The target is the TnpV protein from Enterococcus.

Target sequence: MNSQSIQLSNQKKYDQPLQDYGVIAKEYLKEKYLIQYTTLLTEGTLMEYLHELQTEAINQEMLLEEEMLQERSYPKTENPLVIEAHLKVIQSLAREQVITDLQIQIDNL

Starting nanobody, numbered sequentially rather than by an antibody scheme: EVQLVESGGGLVQPGGSLRLSCAASGFIFRLYAMSWVRQAPGKGLEWVAVIKQDGSDKDYVDSVKGRFTISRDNAKKSLYLQMNSLRAEDTAVYYCARVFSVSFFRRRPGGGVRGQGTLVTVSS

Backbone model:
């Protein structure tokens, strides 16, 4: 599985612009760990790593939201505004935890 | 594409030993914590062990402490589990997993990227 076609496929995957968590990861790594940032850049692995972190962060947020919904029952109401506010709180808490986990992952480099 | 391929499982008598291996590809192995999880017949996934990126920090579920050793070789992109003093309750499919958040993964070991597994059967 070490063929050139696998390498080229991975490079095309990582040509896409970073979004949301990927941008956060990039800025955190660059601001706090410039030497590590530069090493990954010169090794040609920076964008691969940042895209991997972006994907992991998105998946982690989904799992945390699922966990929090199980622990924090829906409000006993049919009011859609109250239900939406509950979901937004869960999303915000999950996002805060994901950003923390992302920073810890980078700190452990 | 991320791939994790486990090997080294088999049939062993109680008190015996096995060494599991996991070959990783499709990601930058040295940058991720790695873990072993297992699923006994008819049961859910159980976190077994975790090892941080440089191999220095390791942790284990209480039931395997002193008997199992997790290790990694970043140059070979490989993860290992040395299992000694095996017991019938260690019978399970063992999976290699890539970890994003260690604390969350220990609570929810099904949330990570994992391989197809290797069967370990401990029986007389």
């Amino acid at each position: 599985m070490n063929s050139q076609s696998i390498q080229l496929s991975n490079q095309k995957k990582y040509d896409q612009p970073l979004q949301d968590y990927g941008v956060i990861a990039k800025e955190y790594l660059k601001e706090k760990y410039l030497i590590q940032y530069t090493t990954l850049l010169t090794e040609g692995t920076l964008m691969e790593y940042l895209h991997e972190l972006q994907t992991e962060a998105i998946n982690q947020e989904m799992l945390l939201e699922e966990e929090m919904l199980q622990e924090r029952s829906y409000p006993k109401t049919e009011n859609p505004l109250v239900i939406e506010a509950h979901l937004k709180v869960i999303q915000s808490l999950a996002r805060e935890q994901v950003i923390t986990d992302l920073q810890i992952q980078i700190d452990n480099l | 594409e991320v791939q994790l391929v486990e090997s080294g499982g088999g049939l062993v008598q109680p008190g015996g030993s096995l060494r599991l291996s996991c070959a990783a590809s499709g990601f930058i192995f040295r940058l991720y914590a790695m873990s072993w999880v297992r699923q006994a017949p008819g049961k859910g996934l159980e976190w077994v062990a975790v090892i941080k990126q440089d191999g220095s920090d390791k942790d284990y579920v209480d039931s395997v402490k002193g008997r199992f050793t997790i290790s990694r070789d970043n140059a070979k992109k490989s993860l290992y589990l040395q299992m000694n003093s095996l017991r019938a309750e260690d019978t399970a499919v063992y999976y290699c997993a890539r970890v994003f958040s260690v604390s969350f993964f220990r609570r929810r070991p099904g949330g990570g990227v994992r391989g197809q597994g290797t069967l370990v059967t401990v029986s007389s």

All structures and outcomes described here came from comparing computed models, not from measurement.

## Variant 1: I28T+Q53Y

In the starting design, which served as the first reference, Ile28 of CDR1 lay against the target's Thr45, Glu48 and Tyr49, and Gln53 of CDR2 hydrogen-bonded to the target's Gln105. As far as predicted binding went, I28T+Q53Y was detrimental, and the pair was dropped. The variant could not be placed reliably on the target. Lost nonpolar surface or a lost hydrogen bond might have been responsible, but the effects could not be separated.

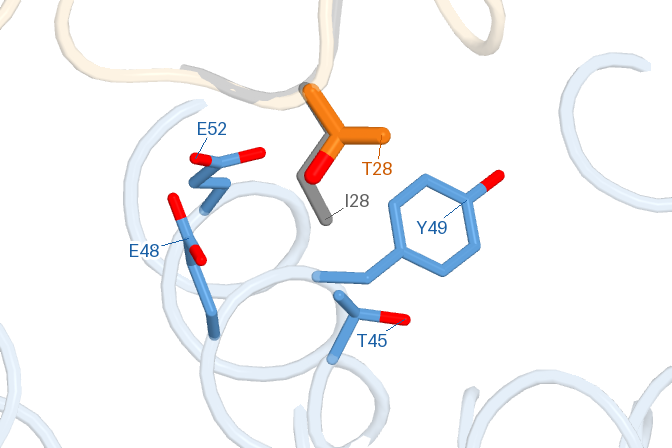
I28T laid onto the earlier design's pose, with the old side chain in gray, the new one in orange, and target Thr45, Glu48, Tyr49 and Glu52 in blue. In every panel, a dashed line is a polar contact in that particular model; a bond that most other predictions lack is treated as absent in the text.

## Variant 2: S101P

Ser101, in CDR3, rested against the target's Asp101 and hydrogen-bonded to it. As a result of S101P, predicted affinity increased, and this variant became the reference.

The proline met the target's Ile104 and Gln105, and the backbone of binder Ile28 gained a hydrogen bond to target Glu52. The binder's Gln53, Phe100 and Phe104 lost contact with the target's Gln105, Ala57 and Leu63, respectively. Proline restricts the backbone and may, in this particular sequence, have favored a better seating of the loop.

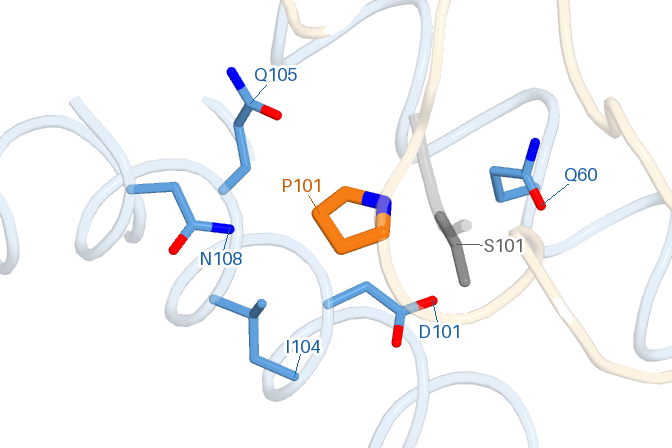
S101P with target Gln60, Asp101, Ile104, Gln105 and Asn108.

## Variant 3: L31Q+R98E

Leu31 of CDR1 nestled against the target's Tyr49 and Leu109, with a backbone hydrogen bond to Gln105, while Arg98 of CDR3 formed a salt bridge with target Glu56. For this binder, L31Q+R98E greatly hindered modelled binding and was discarded. No dependable complex emerged. A polar amide in a hydrophobic patch and a negative charge facing a glutamate were both plausible causes.

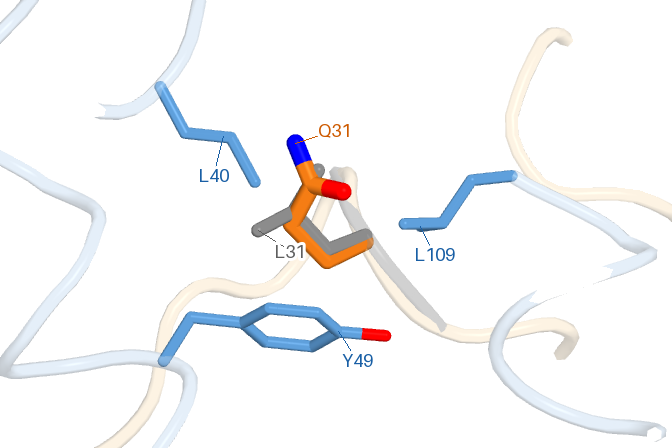
L31Q laid onto the earlier design's pose, with target Leu40, Tyr49 and Leu109.

## Variant 4: L31W

Here the binder's Leu31, beside target Tyr49 and Leu109, was replaced alone. With L31W included, the binder was expected to fall far short of the reference, which was retained. Its position on the target was uncertain. Since tryptophan is also hydrophobic, the result suggested that size and shape mattered at this site.

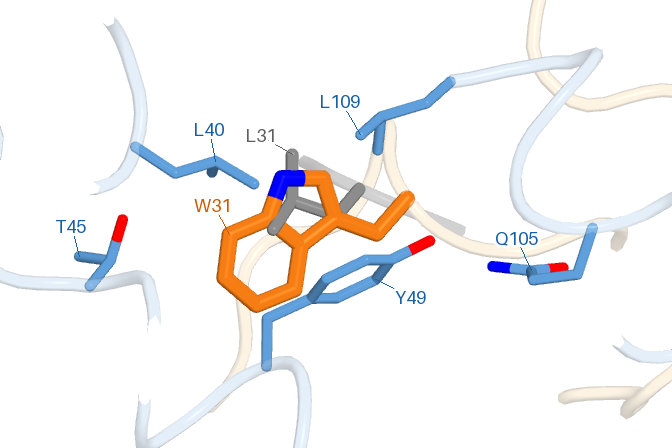
L31W with target Leu40, Thr45, Tyr49, Gln105 and Leu109.

## Variant 5: I28H+V99Q

The binder's Ile28 contacted target Thr45, Glu48, Tyr49 and Glu52, bonding to the last through its backbone, whereas Val99 of CDR3 only grazed target Gln105. In terms of computed binding, I28H+V99Q was highly detrimental, and neither replacement was kept. The model gave no trustworthy arrangement. Both changes made an aliphatic side chain polar, and either could have disturbed packing.

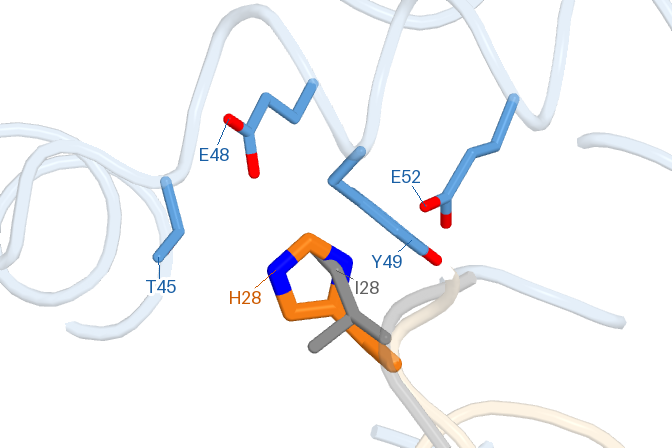
I28H with target Thr45, Glu48, Tyr49 and Glu52.

## Variant 6: I28A

This replacement trimmed the binder's Ile28, which lay along the target helix from Thr45 to Glu52, to a methyl side chain. With I28A, predicted affinity decreased sharply, so isoleucine stayed. No reliable contacts could be assigned. Alanine can make the same backbone hydrogen bond, so the likelier cause was too little side chain to cover the helix.

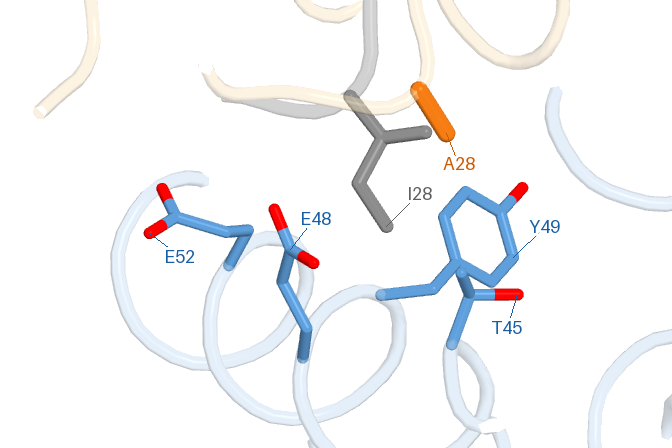
I28A with target Thr45, Glu48, Tyr49 and Glu52.

## Variant 7: R98N

The binder's Arg98 paired its positive charge with the target's Glu56. For this nanobody, R98N was predicted to hinder binding severely and was rejected. The model did not settle on a binding mode. Asparagine is short and uncharged, which pointed to the loss of the salt bridge and of arginine's reach.

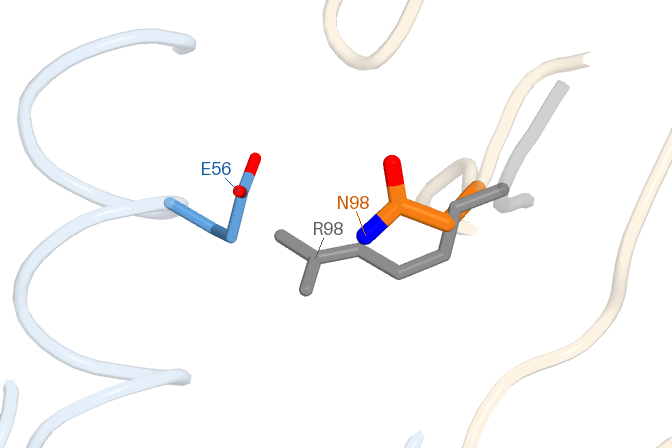
R98N with target Glu56.

## Variant 8: F100H+V102Y

In CDR3, Phe100 sat among the target's Glu56, Gln60, Asp101 and Leu102, while Val102 merely brushed target Asp101. Where predicted binding was concerned, F100H+V102Y was strongly detrimental, and the reference stood. The complex was too uncertain to interpret. A smaller, more polar ring may have filled the space between the target's helices poorly, or the bulky tyrosine may have crowded the loop.

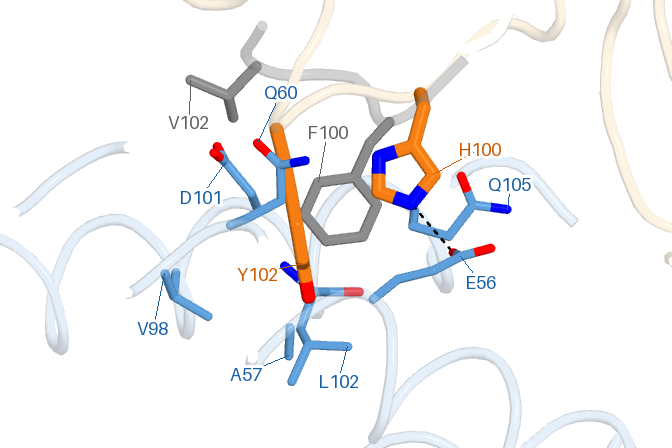
F100H+V102Y with target Glu56, Gln60, Asp101, Leu102 and their neighbors.

## Variant 9: Y32E+V102I

Tyr32 of CDR1 leaned on the target's Tyr49 and Glu52 and hydrogen-bonded to the latter; binder Val102 scarcely reached target Asp101. Following Y32E+V102I, computed affinity fell steeply, and the pair was set aside. No credible placement was found. Trading an aromatic ring for a carboxylate beside a glutamate was the more drastic change, although a contribution from V102I could not be excluded.

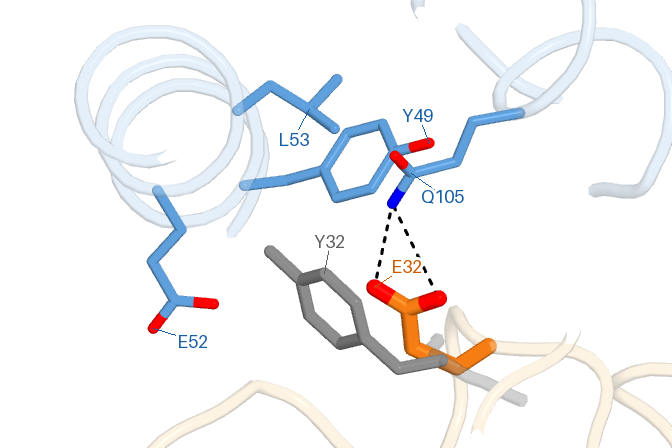
Y32E with target Tyr49, Glu52, Leu53 and Gln105.

## Variant 10: Y32W

The binder's Tyr32, in contact with target Tyr49 and Glu52, was next exchanged for a larger aromatic residue. In this binder, Y32W helped predicted binding, and it joined S101P in the new reference.

Tryptophan preserved those contacts, including a hydrogen bond to Glu52, and extended to the target's Leu53, Glu56 and Gln105. The indole probably suited the site because it covered more surface while still offering a hydrogen-bond donor.

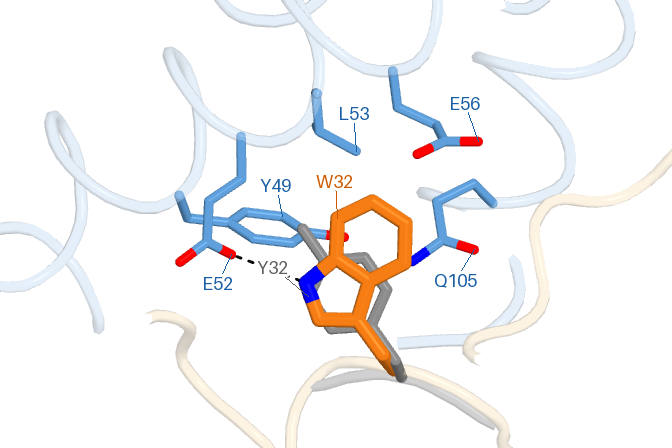
Y32W with target Tyr49, Glu52, Leu53, Glu56 and Gln105.

## Variant 11: R98Y

The binder's Arg98 still formed its salt bridge with target Glu56. As long as it carried R98Y, the binder was expected to underperform the reference, so arginine was kept.

Tyrosine lay against Glu56 and hydrogen-bonded to it. Binder Gln53 gained a hydrogen bond to the backbone of target Asn108, while Pro101 parted from target Gln105. A neutral hydrogen bond was apparently an incomplete substitute for the charge pair.

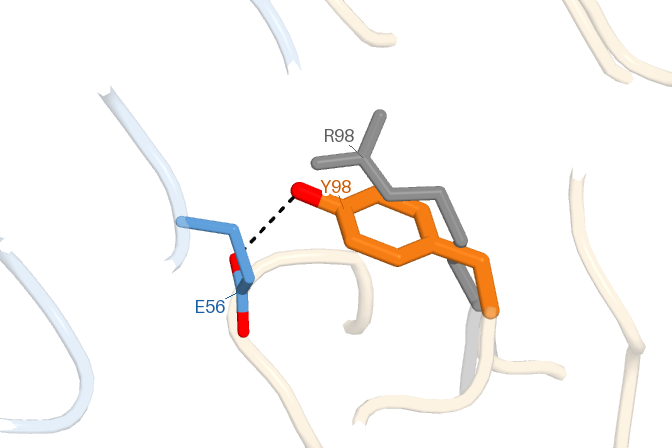
R98Y with target Glu56.

## Variant 12: W32Y+R106L

The binder's Trp32 spanned target Tyr49, Glu52, Leu53, Glu56 and Gln105, while Arg106 of CDR3 made only glancing contact with target Glu67. As for modelled binding, W32Y+R106L was very detrimental and was not adopted.

The variant had no well-defined position on the target. Restoring tyrosine presumably gave up the earlier gain, but variant 2 had formed a defined complex and differed from this one only at position 106. Arg106 therefore seemed to matter more than its sparse contact could explain.

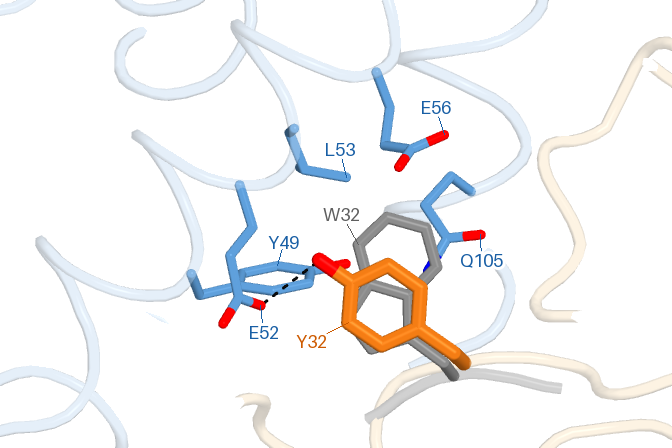
W32Y with target Tyr49, Glu52, Leu53, Glu56 and Gln105.

## Variant 13: L31D+F105W

The binder's Leu31 occupied the patch formed by target Tyr49 and Leu109; Phe105 of CDR3 had no consistent partner on the target. As a result of L31D+F105W, predicted affinity dropped greatly, and the reference was unchanged. The docking was unresolved. Burying a charge among hydrophobic groups is costly, an explanation consistent with the other replacements of Leu31, though F105W was not examined alone.

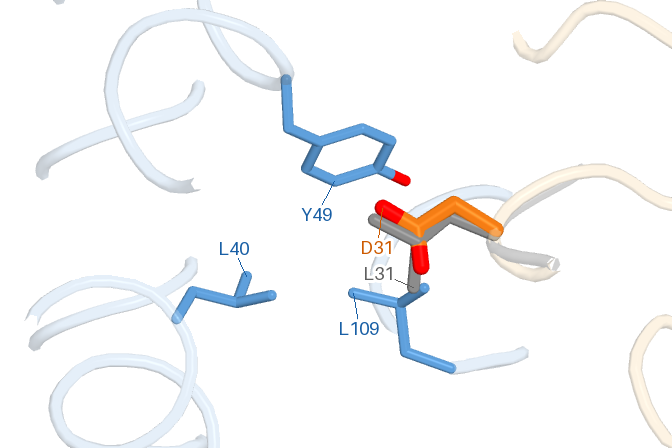
L31D laid onto the earlier design's pose, with target Leu40, Tyr49 and Leu109.

## Variant 14: R30S

Arg30 of CDR1 made a salt bridge with the target's Glu43. For this binder, R30S was binding-neutral in the predictions and was not carried forward. Serine found no lasting contact with the target. The bridge thus appeared dispensable, perhaps because water competed effectively for these charges.

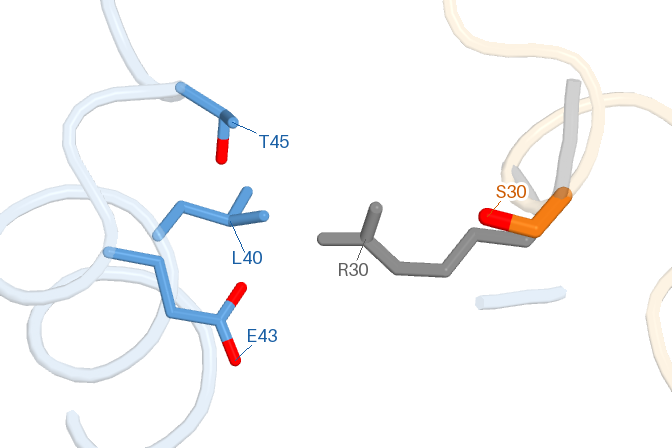
R30S with target Leu40, Glu43 and Thr45.

## Variant 15: F27Y

Phe27 of CDR1 only skimmed the target's Glu52. With F27Y in place, the binder was predicted to track the reference closely, and phenylalanine remained. Tyrosine touched Glu52 just as lightly, so its added hydroxyl seemed to find nothing useful to do.

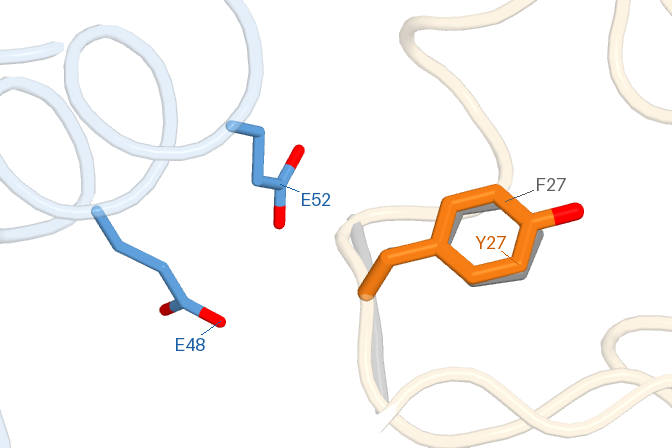
F27Y with target Glu48 and Glu52.

## Variant 16: I28T+S103R

The binder's Ile28 covered target Thr45, Glu48, Tyr49 and Glu52, while Ser103 of CDR3 hardly reached target Gln97 and Asp101. As far as predicted binding went, I28T+S103R was beneficial, and both replacements entered the reference.

Thr28 gave up target Thr45 and Tyr49, but stayed against Glu48 and Glu52 and added a side-chain hydrogen bond to Glu52 alongside the backbone one. Arg103 formed a salt bridge with target Asp101 and lay against Ile104. Binder Arg98 now also pressed against target Glu56, and Pro101 shifted from target Ile104 and Gln105 to Gln60. The new pairings with acidic residues probably outweighed the lost packing, but neither replacement could be credited alone. I28T had also been part of variant 1, a reminder that a pair's outcome is no verdict on each member.

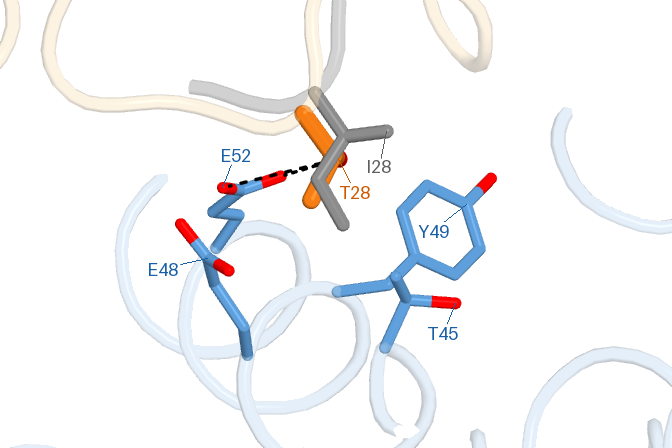
I28T with target Thr45, Glu48, Tyr49 and Glu52.

## Variant 17: P101S

The binder's Pro101, now against target Gln60 and Asp101, was returned to serine. After P101S, predicted affinity held, and the reference kept its proline.

Serine recovered its hydrogen bond to target Asp101. Binder Lys52 reached target Asn108, and Phe100 reached target Leu53 and Ala57, while binder Phe27 and Arg103 lost their packing against target Glu52 and Ile104, respectively. These exchanges may have balanced, and proline's earlier advantage seemed to depend on the surrounding sequence.

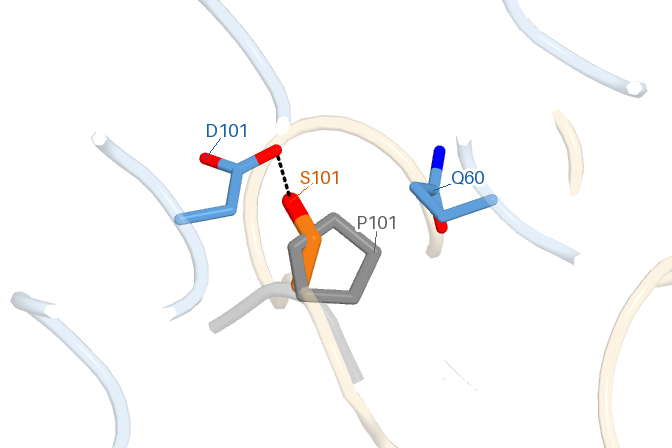
P101S with target Gln60 and Asp101.

## Variant 18: R98N+F104G

The binder's Arg98 lay against target Glu56 in a salt bridge, whereas Phe104 of CDR3 by now only grazed target Asp101. For this binder, R98N+F104G greatly hindered computed binding and was rejected.

Asn98 scarcely reached Glu56, and Gly104 made no persistent contact. Binder Phe27 and Pro101 lost their packing, despite gains for Leu31, Gln53 and Phe100 with the target's Gln105, Asn108 and Ala57, respectively. The missing salt bridge was a likely cause, as in variant 7, though glycine may also have loosened the loop.

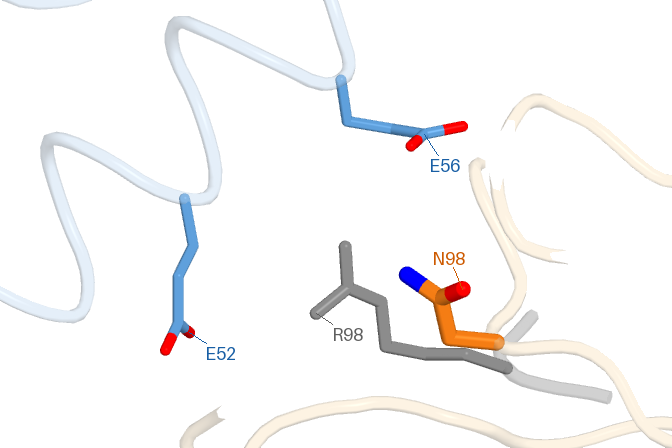
R98N with target Glu52 and Glu56.

## The resulting design

The best design was variant 16, which carried I28T+Y32W+S101P+S103R and was predicted to bind far better than the starting nanobody, with a confidently modelled interface.

Final sequence: EVQLVESGGGLVQPGGSLRLSCAASGFTFRLWAMSWVRQAPGKGLEWVAVIKQDGSDKDYVDSVKGRFTISRDNAKKSLYLQMNSLRAEDTAVYYCARVFPVRFFRRRPGGGVRGQGTLVTVSS

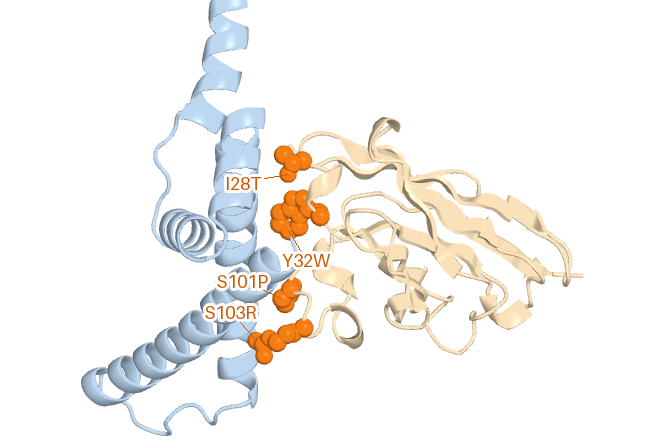
The whole final complex, with the target in pale blue, the binder in pale orange and the side chains changed by I28T+Y32W+S101P+S103R as orange spheres.

The predictions favored a binder that combined closely fitted nonpolar groups with partners for the acidic residues on the target's helices. In CDR1, this meant leucine at 31 against target Leu40, Tyr49 and Leu109, and tryptophan at 32 for broad packing and a hydrogen bond to target Glu52. Position 28 suited a branched side chain, either isoleucine or, in company with Arg103, threonine.

In CDR3, the models favored arginine at 98 opposite target Glu56, and the best design placed phenylalanine at 100 between the target's helices and arginine at 103 opposite target Asp101. Binder Arg106 also seemed worth preserving. Positions 27 and 30 tolerated the replacements tried, and position 101 ultimately accepted proline or serine.

The predictions argued against enlarging Leu31 to tryptophan, shrinking position 28 to alanine, or removing the positive charge at 98. With less certainty, because the replacements came in pairs, they also disfavored polar residues at 31, histidine at 28 or 100, and acidic residues at 32 or 98, where they would face the target's own glutamates.